The target was the blue light sensor protein of the Stenotrophomonas maltophilia group.

Target sequence: MPLHVLVYCSQAIPGLTFDQIDDLAKDAAAHNAIAGVTGVLLTDGKRSLQYLEGPEEGLALAYSRIINATSHLGVIELGRSEGGPRRFPYWSMRW

Starting nanobody, numbered sequentially along the chain: DVQLQASGGGSVQAGGSLRLSCVASQNNIFNFYAGWYRQVPGSQRERVALIDGTSIKYAGSVEGRFTISRDNAKNSIYLQMNNLKPEDSAVYYCRAINGRDYWGQGTQVTVSS

Predicted structure:
């Protein structure tokens, strides 16, 4: 199955603490691991940029959870592609 | 809990048409990633048609003959199948991914020569 890539940005809702963001990241890592999704979330606590890679259905699961999440706003899809190499061994969040 | 109910299957002669329907028990289930799949006994389930956001894709074997559509007001997706061939005989399943992965129970399509 070809590897799919998705990139998006978003903004955190006001009032999220560092601990709340950390808990959200741990939950995302667990779900992404099961879905075969790897990548990176870059965040400064207010804005986020995320690169996701994995099987098509795994990305659909991950991205639908992202769109439905109440912890952020203004999800903007920046791009998609397919057929590239896997670039990350696991999913992680970077500050 | 969300249920997908597939219907509209049956027996038809080659060259005929059928329209499959799939109704979700809750709103917004088909808004994101929705499609039709089919399976012949002993084979892997294959994707026939997909709506992924605004993008529509078809398997090469059905392109030009099958049309997927969505009616959000009725919480439904459809598969219009024209010029049916015996090779189209299978159990057809609807699927949606929106937060979770949902599958319908299947509806049998049988195309006789």
């Amino acid at each position: 199955m070809p590897l799919h890539v998705l990139v998006y940005c978003s903004q955190a809702i006001p009032g999220l603490t560092f601990d709340q963001i950390d808990d959200l990241a741990k939950d995302a890592a667990a779900h992404n691991a099961i879905a075969g999704v790897t990548g990176v979330l870059l965040t400064d606590g207010k804005r986020s940029l995320q690169y996701l890679e994995g099987p098509e259905e795994g990305l659909a699961l991950a991205y639908s959870r992202i769109i439905n999440a109440t912890s952020h706003l203004g999800v903007i899809e920046l791009g998609r592609s397919e057929g590239g190499p896997r670039r990350f061994p696991y999913w992680s969040m970077r500050w | 809990d969300v249920q997908l109910q597939a219907s509209g299957g049956g027996s038809v002669q080659a060259g005929g048409s059928l329209r499959l329907s799939c109704v979700a028990s809750q709103n917004n289930i088909f808004n994101f990633y929705a499609g039709w799949y089919r399976q012949v006994p002993g084979s892997q389930r294959e994707r026939v048609a997909l709506i992924d956001g605004t993008s529509i894709k078809y398997a090469g074997s059905v392109e030009g003959r099958f049309t997927i559509s969505r009616d959000n007001a009725k919480n439904s997706i459809y598969l219009q199948m024209n010029n049916l061939k015996p090779e189209d005989s299978a159990v057809y399943y609807c699927r949606a991914i929106n937060g979770r992965d949902y599958w319908g129970q299947g509806t049998q399509v049988t195309v006789s020569s």

Binding was never measured; all structures and outcomes described here were computed.

## Variant 1: I97→L

Binder I97, in CDR3, rested against the target's helical residues E57, A60 and L61. In silico, the I97→L variant's affinity declined relative to the starting design, which remained the template (the best design so far). Leucine reached the same residues, while binder F32 lost touch with target A60 and Y63. Isoleucine's branching may have fitted better, though the contacts gave no clear explanation.

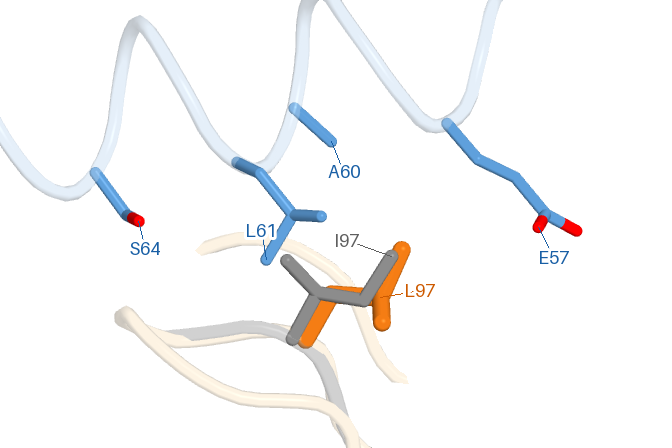
I97→L near target E57, A60, L61 and S64, with the old side chain gray, the new one orange and target residues blue. These views use one predicted model apiece and draw its polar contacts as dashes; a bond that most other predictions lack is treated as absent in the text.

## Variant 2: F32→Y and R100→G

Binder F32, in CDR1, lay against target A60, Y63, S64 and I67, while R100, in CDR3, only grazed target L61. With both swaps, engagement was predicted to be severely impaired, and the template was kept. No reliable binding pose emerged. A hydroxyl in a largely nonpolar contact or a more flexible CDR3 could have been responsible.

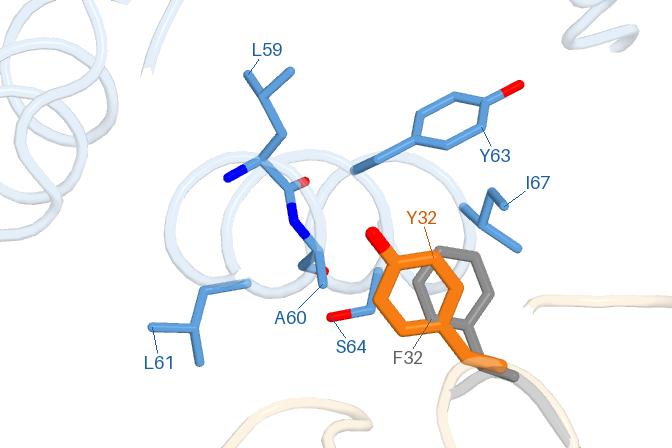
F32→Y laid onto the template's pose, near target A60, Y63, S64 and I67.

## Variant 3: R95→K and N98→A

In CDR3, R95 formed a salt bridge with target E57, and N98 hydrogen-bonded to target N68. The variant was predicted to bind less well and was set aside. The binder docked differently, with K95 pairing with target D27 and A98 brushing target I34. The original polar contacts may have helped to fix its orientation.

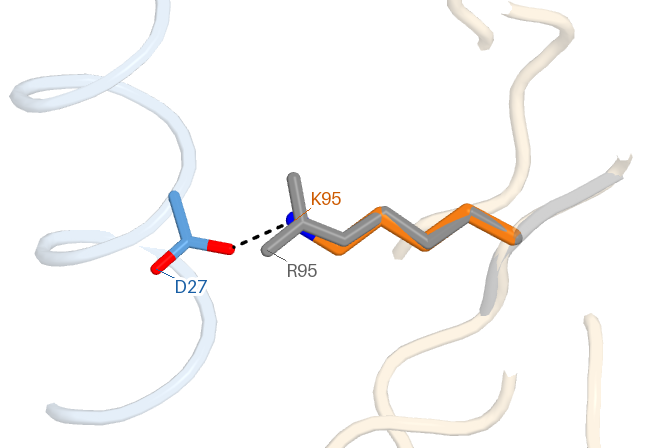
R95→K near target D27, with the template laid onto the variant's pose.

## Variant 4: G99→E and R100→E

Binder G99 made only a backbone hydrogen bond to target S64, and R100 skimmed target L61. Judged against the template, the variant's modelled hold was firmer, and it became the new template. E99 kept the backbone bond, lay along target S64, R65 and N68, and hydrogen-bonded to N68, whereas E100 remained peripheral. Binder F32 exchanged target A60 and Y63 for N68. The added contacts pointed to E99, although the swaps were not separated.

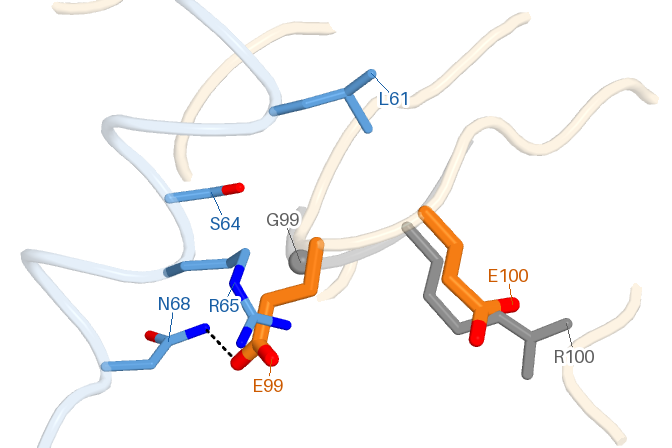
G99→E and R100→E near target L61, S64, R65 and N68.

## Variant 5: Y33→K and E100→M

Binder Y33, in CDR1, hydrogen-bonded to target E56 and covered both E56 and A60; E100 had little contact beyond brushing target L61. Computed affinity fell sharply relative to the template, which was retained. The complex could not be modelled with confidence. Lysine's charge might have suited E56, but a flexible chain probably could not replace the ring and its hydroxyl. A contribution from M100 was not excluded.

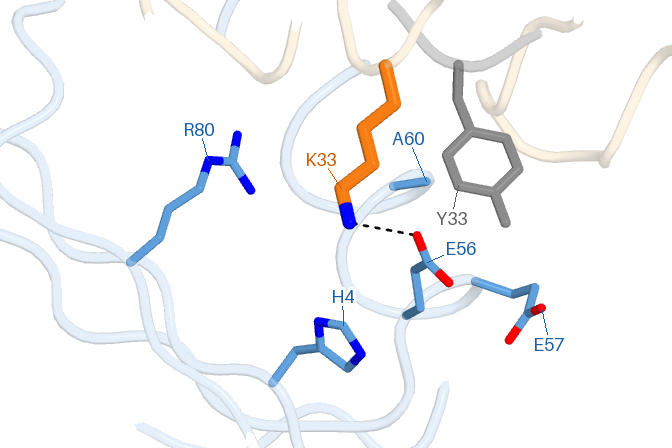
Y33→K near target E56, E57, A60 and R80.

## Variant 6: L50→Y and E99→D

Binder L50, in CDR2, lightly touched target E56, while E99 engaged target S64, R65 and N68. Engagement was expected to be greatly weakened by these swaps, and neither was adopted. No dependable pose was found. Aspartate might have been too short to reproduce glutamate's contacts, or tyrosine might have crowded the region around E56.

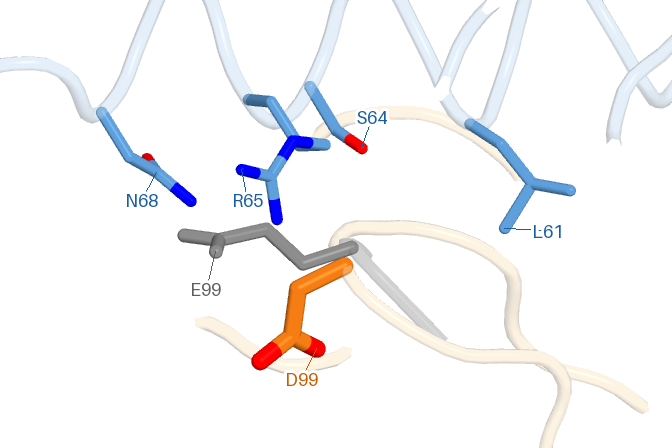
E99→D laid onto the template's pose, near target S64, R65 and N68.

## Variant 7: D52→W and D101→Y

Binder D52, in CDR2, formed a salt bridge with target R80 but sat near the like charge of target E56. D101, in CDR3, scarcely reached target L61. The variant was predicted to bind better and replaced the template.

W52 spread across target L6, E56, L59, A60 and R80, with a backbone hydrogen bond to R80. Y101 lay against target E57 and L61, and binder Y33 and Y37 gained hydrogen bonds to E57. Burying more surface and removing negative charge near the target's glutamates probably outweighed the lost salt bridge, though neither swap could be credited alone.

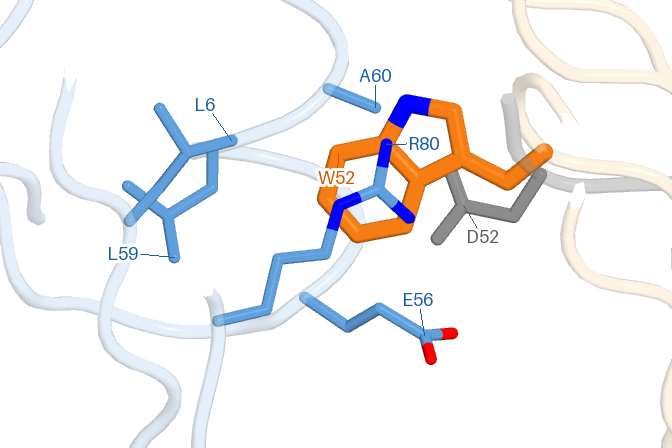
D52→W near target L6, E56, L59, A60 and R80.

## Variant 8: Y33→L and I97→T

Binder Y33 now hydrogen-bonded to target E56 and E57 and also covered A60, while I97 contacted target E57, A60 and L61. The variant's predicted hold was far looser than that of the template, which stayed in place. No pose could be assigned reliably. Leucine lacked a hydroxyl and threonine was smaller and more polar, so either could have undermined the contact around A60.

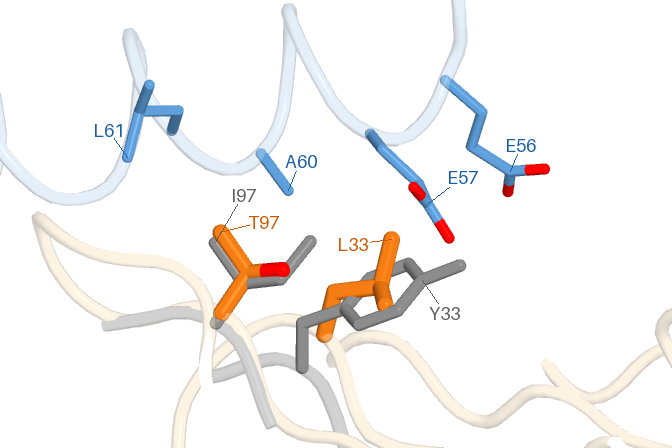
Y33→L and I97→T near target E56, E57, A60 and L61.

## Variant 9: R95→Y and I97→L

Binder R95 paired with target E57, and I97 sat against target E57, A60 and L61. In silico, affinity dropped far below the template's, and the swaps were discarded. L97 kept the same neighbors, but Y95 only grazed E57. Binder Y33 lost its hydrogen bond to E57, while Y101 gained one. I97→L alone had cost less on the starting design, suggesting that losing a polar contact at position 95 added to the penalty.

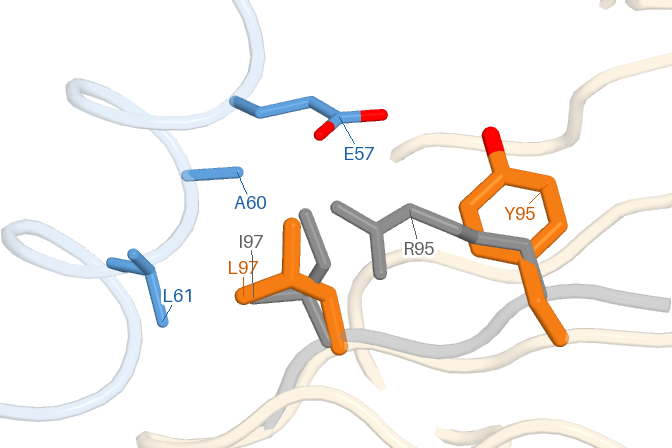
R95→Y and I97→L near target E57, A60 and L61.

## Variant 10: F32→P

In this template, binder F32 touched target S64, I67 and N68. With proline in its place, engagement was predicted to be enhanced, and the swap was carried forward. P32 nestled against target Y63, S64 and I67. Binder W52 gained contact with Y63, and E99 formed a salt bridge with target R65, though binder Y37 lost its bond to target E57. The compact ring may have stiffened CDR1 and let neighboring loops settle against the helix.

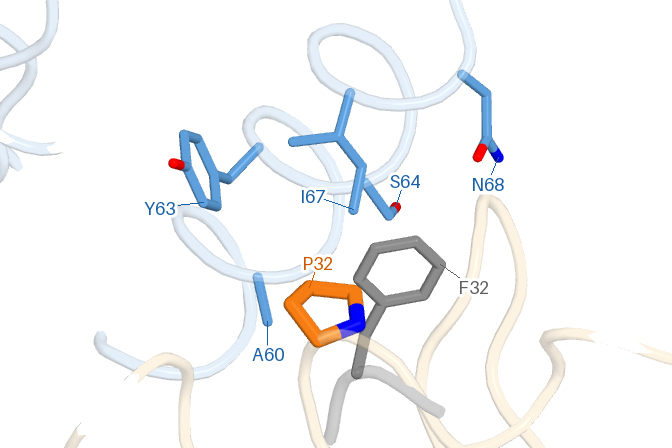
F32→P near target Y63, S64, I67 and N68.

## Variant 11: G53→A

Binder G53, in CDR2, made only glancing contact with target R80. The variant was predicted to bind about as well as the template and was not adopted. A53 touched target Y63, while binder T54 reached target E77 and binder S55 hydrogen-bonded to R80. These peripheral contacts apparently added little.

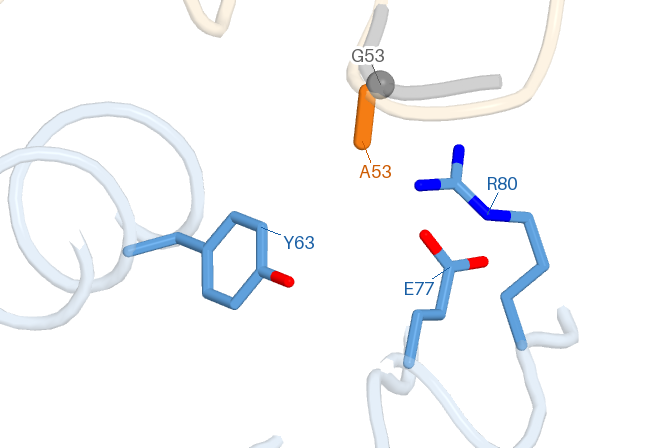
G53→A near target Y63, E77 and R80.

## Variant 12: E99→G and Y101→D

These swaps restored two starting residues. Binder E99 engaged target S64, R65 and N68, and Y101 covered target E57 and L61. The modelled hold was looser than the template's, so E99 and Y101 were kept. G99 retained only the backbone bond to S64, D101 had no stable contact, and binder Y33 lost its bond to E57. This supported the joint value of the two larger side chains without ranking them.

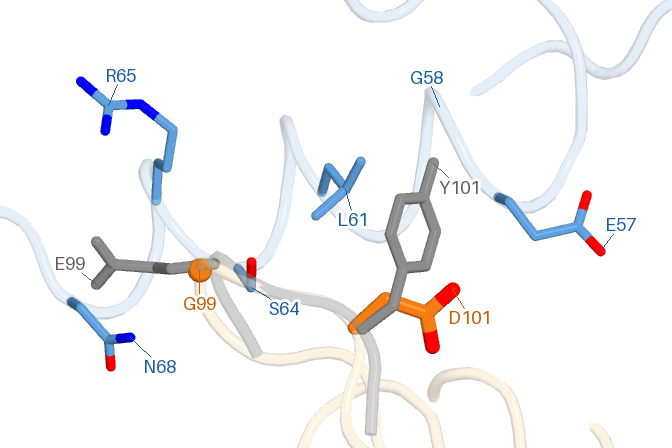
E99→G and Y101→D near target E57, L61, S64, R65 and N68.

## Variant 13: T54→S

Binder T54, in CDR2, lay just within reach of the target's strand residues E77 and R80. Computed affinity was on par with the template, which was left unchanged. S54 was equally marginal, suggesting that threonine's methyl group did little.

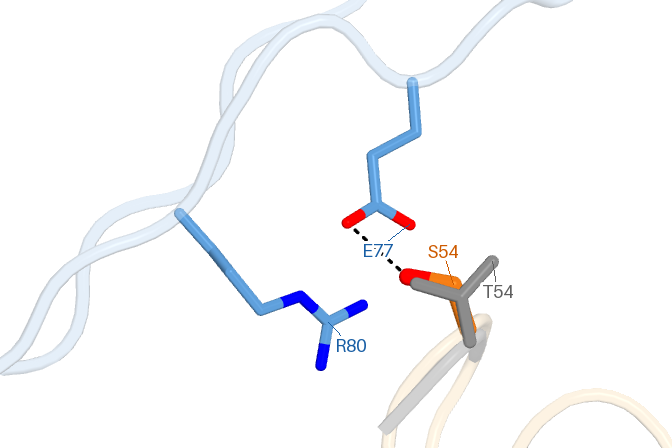
T54→S near target E77 and R80.

## Variant 14: T54→S and E100→G

Binder T54 skirted target E77 and R80, and E100 skirted target L61. Engagement was expected to be preserved, and the template stood. S54 hydrogen-bonded to E77, G100 remained marginal, and binder K57 lost its salt bridge with target E56. Since T54→S alone had been neutral, the side chain at position 100 appeared dispensable.

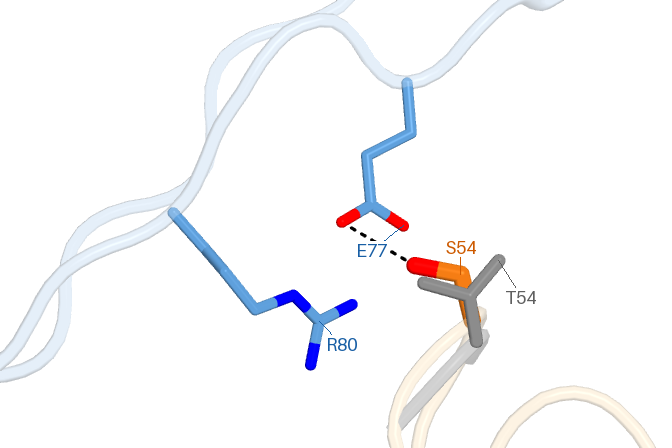
T54→S near target E77 and R80.

## Variant 15: L50→A and Y101→F

Binder L50 brushed target E56, and Y101 rested on target E57 and L61. The variant was predicted to bind worse and was dropped. F101 kept both contacts, but A50 made no lasting ones. Binder Y33 disengaged from E56 and P32 from target I67, although binder Y37 regained its bond to E57. L50 may have supported Y33, but the missing hydroxyl at position 101 could also have mattered.

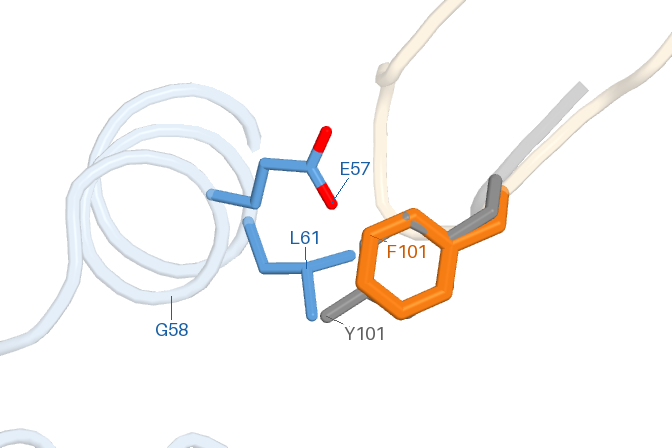
Y101→F near target E57, G58 and L61.

## Variant 16: P32→N and I97→Y

Binder P32 met target Y63, S64 and I67, and I97 met target E57, A60 and L61. Against the template, the predicted hold was much looser, and neither swap was kept. The binder could not be placed with confidence. Tyrosine may have been too large for the central position, while asparagine gave up proline's rigidity and nonpolar surface.

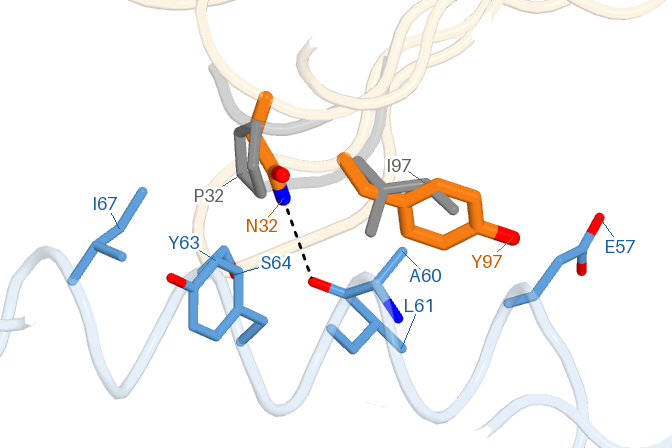
P32→N and I97→Y near target E57, A60, L61, Y63, S64 and I67.

## Variant 17: E100→W

Binder E100 made only a faint contact with target L61. In silico, the variant's affinity matched that of the template, which was retained. Even tryptophan merely grazed L61, suggesting that this side chain pointed mostly away from the target.

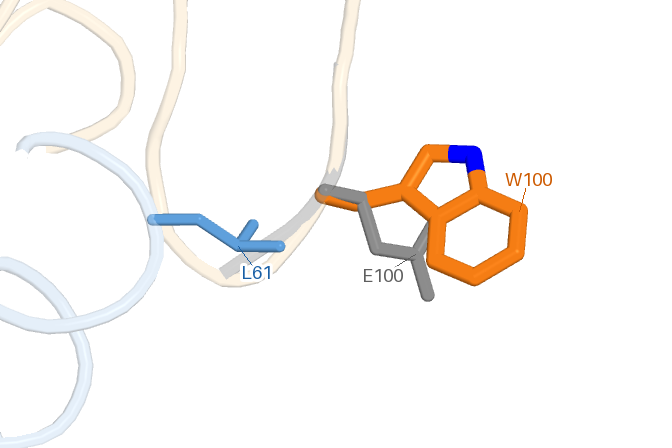
E100→W near target L61.

## Variant 18: I97→H and E99→Y

Binder I97 lay against target E57, A60 and L61, while E99 formed a salt bridge with target R65 and hydrogen bonds to S64 and N68. Engagement was predicted to be heavily impaired, and the template was unchanged. No trustworthy pose resulted. Histidine placed a polar ring at a largely nonpolar contact, and tyrosine removed the charge facing R65; either could have been responsible.

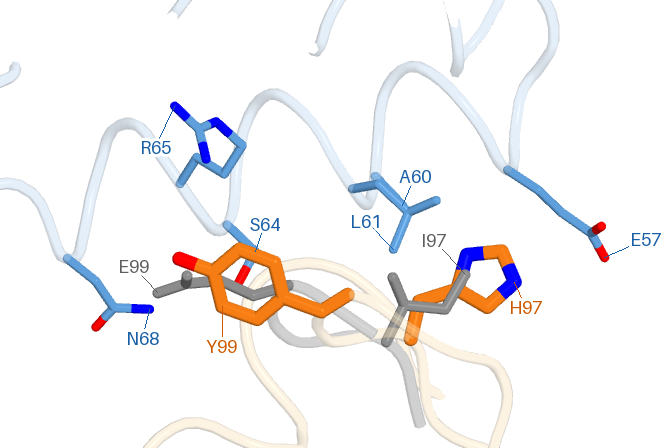
I97→H and E99→Y near target E57, A60, L61, S64, R65 and N68.

## Variant 19: R95→H

Binder R95 formed a salt bridge with target E57. The variant was predicted to bind about equally well and was not carried forward. H95 hydrogen-bonded to E57, while binder Y33 lost its own bond to that residue. A well-placed hydrogen bond therefore seemed able to replace the salt bridge.

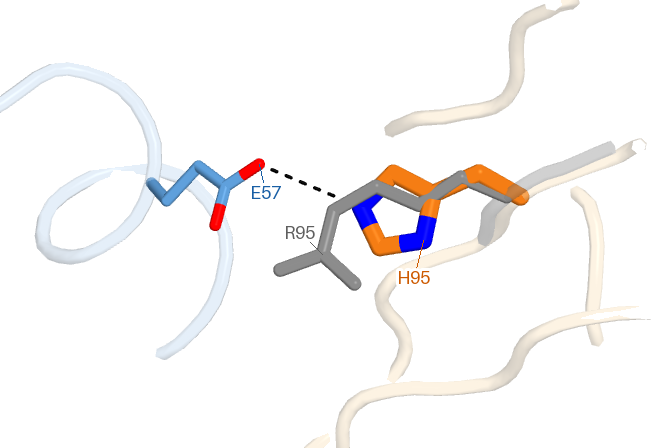
R95→H near target E57.

## Final design and target preferences

The best design was variant 10, carrying F32→P, D52→W, G99→E, R100→E and D101→Y. Its interface was modelled with confidence, and it was predicted to bind far better than the starting design.

Final sequence: DVQLQASGGGSVQAGGSLRLSCVASQNNIFNPYAGWYRQVPGSQRERVALIWGTSIKYAGSVEGRFTISRDNAKNSIYLQMNNLKPEDSAVYYCRAINEEYYWGQGTQVTVSS

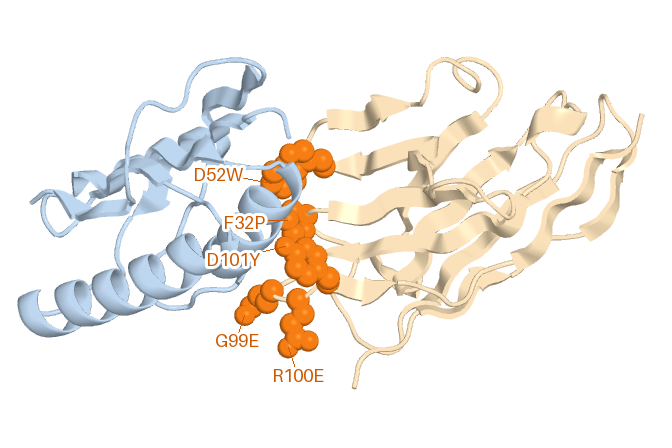
The final complex, with the target pale blue, the binder pale orange and side chains that differ from the start shown as orange spheres.

The predictions favored a binder that covered the target's helical surface from E56 to N68. At the center, binder I97 suited target A60 and L61, and Y33 combined an aromatic ring with hydrogen bonds to target E56 and E57. Around these sat a compact proline at binder position 32, facing target Y63, S64 and I67, a large aromatic at 52, reaching target L59 and R80, and a tyrosine at 101, over target L61.

The favored polar contacts complemented the target's charges. Binder E99 paired with target R65, and both N98 and E99 hydrogen-bonded to target N68. Arginine or histidine at binder position 95 served target E57. Binder R47 and K57 formed salt bridges with target E56, though neither was varied. Binder positions 53, 54 and 100 tolerated swaps without predicted gain.

The predictions argued against replacing binder I97, even with leucine. Changes to Y33, L50 or E99, lysine or tyrosine at 95, and acidic residues at 52 or 101 were also disfavored, although that evidence came only from paired swaps.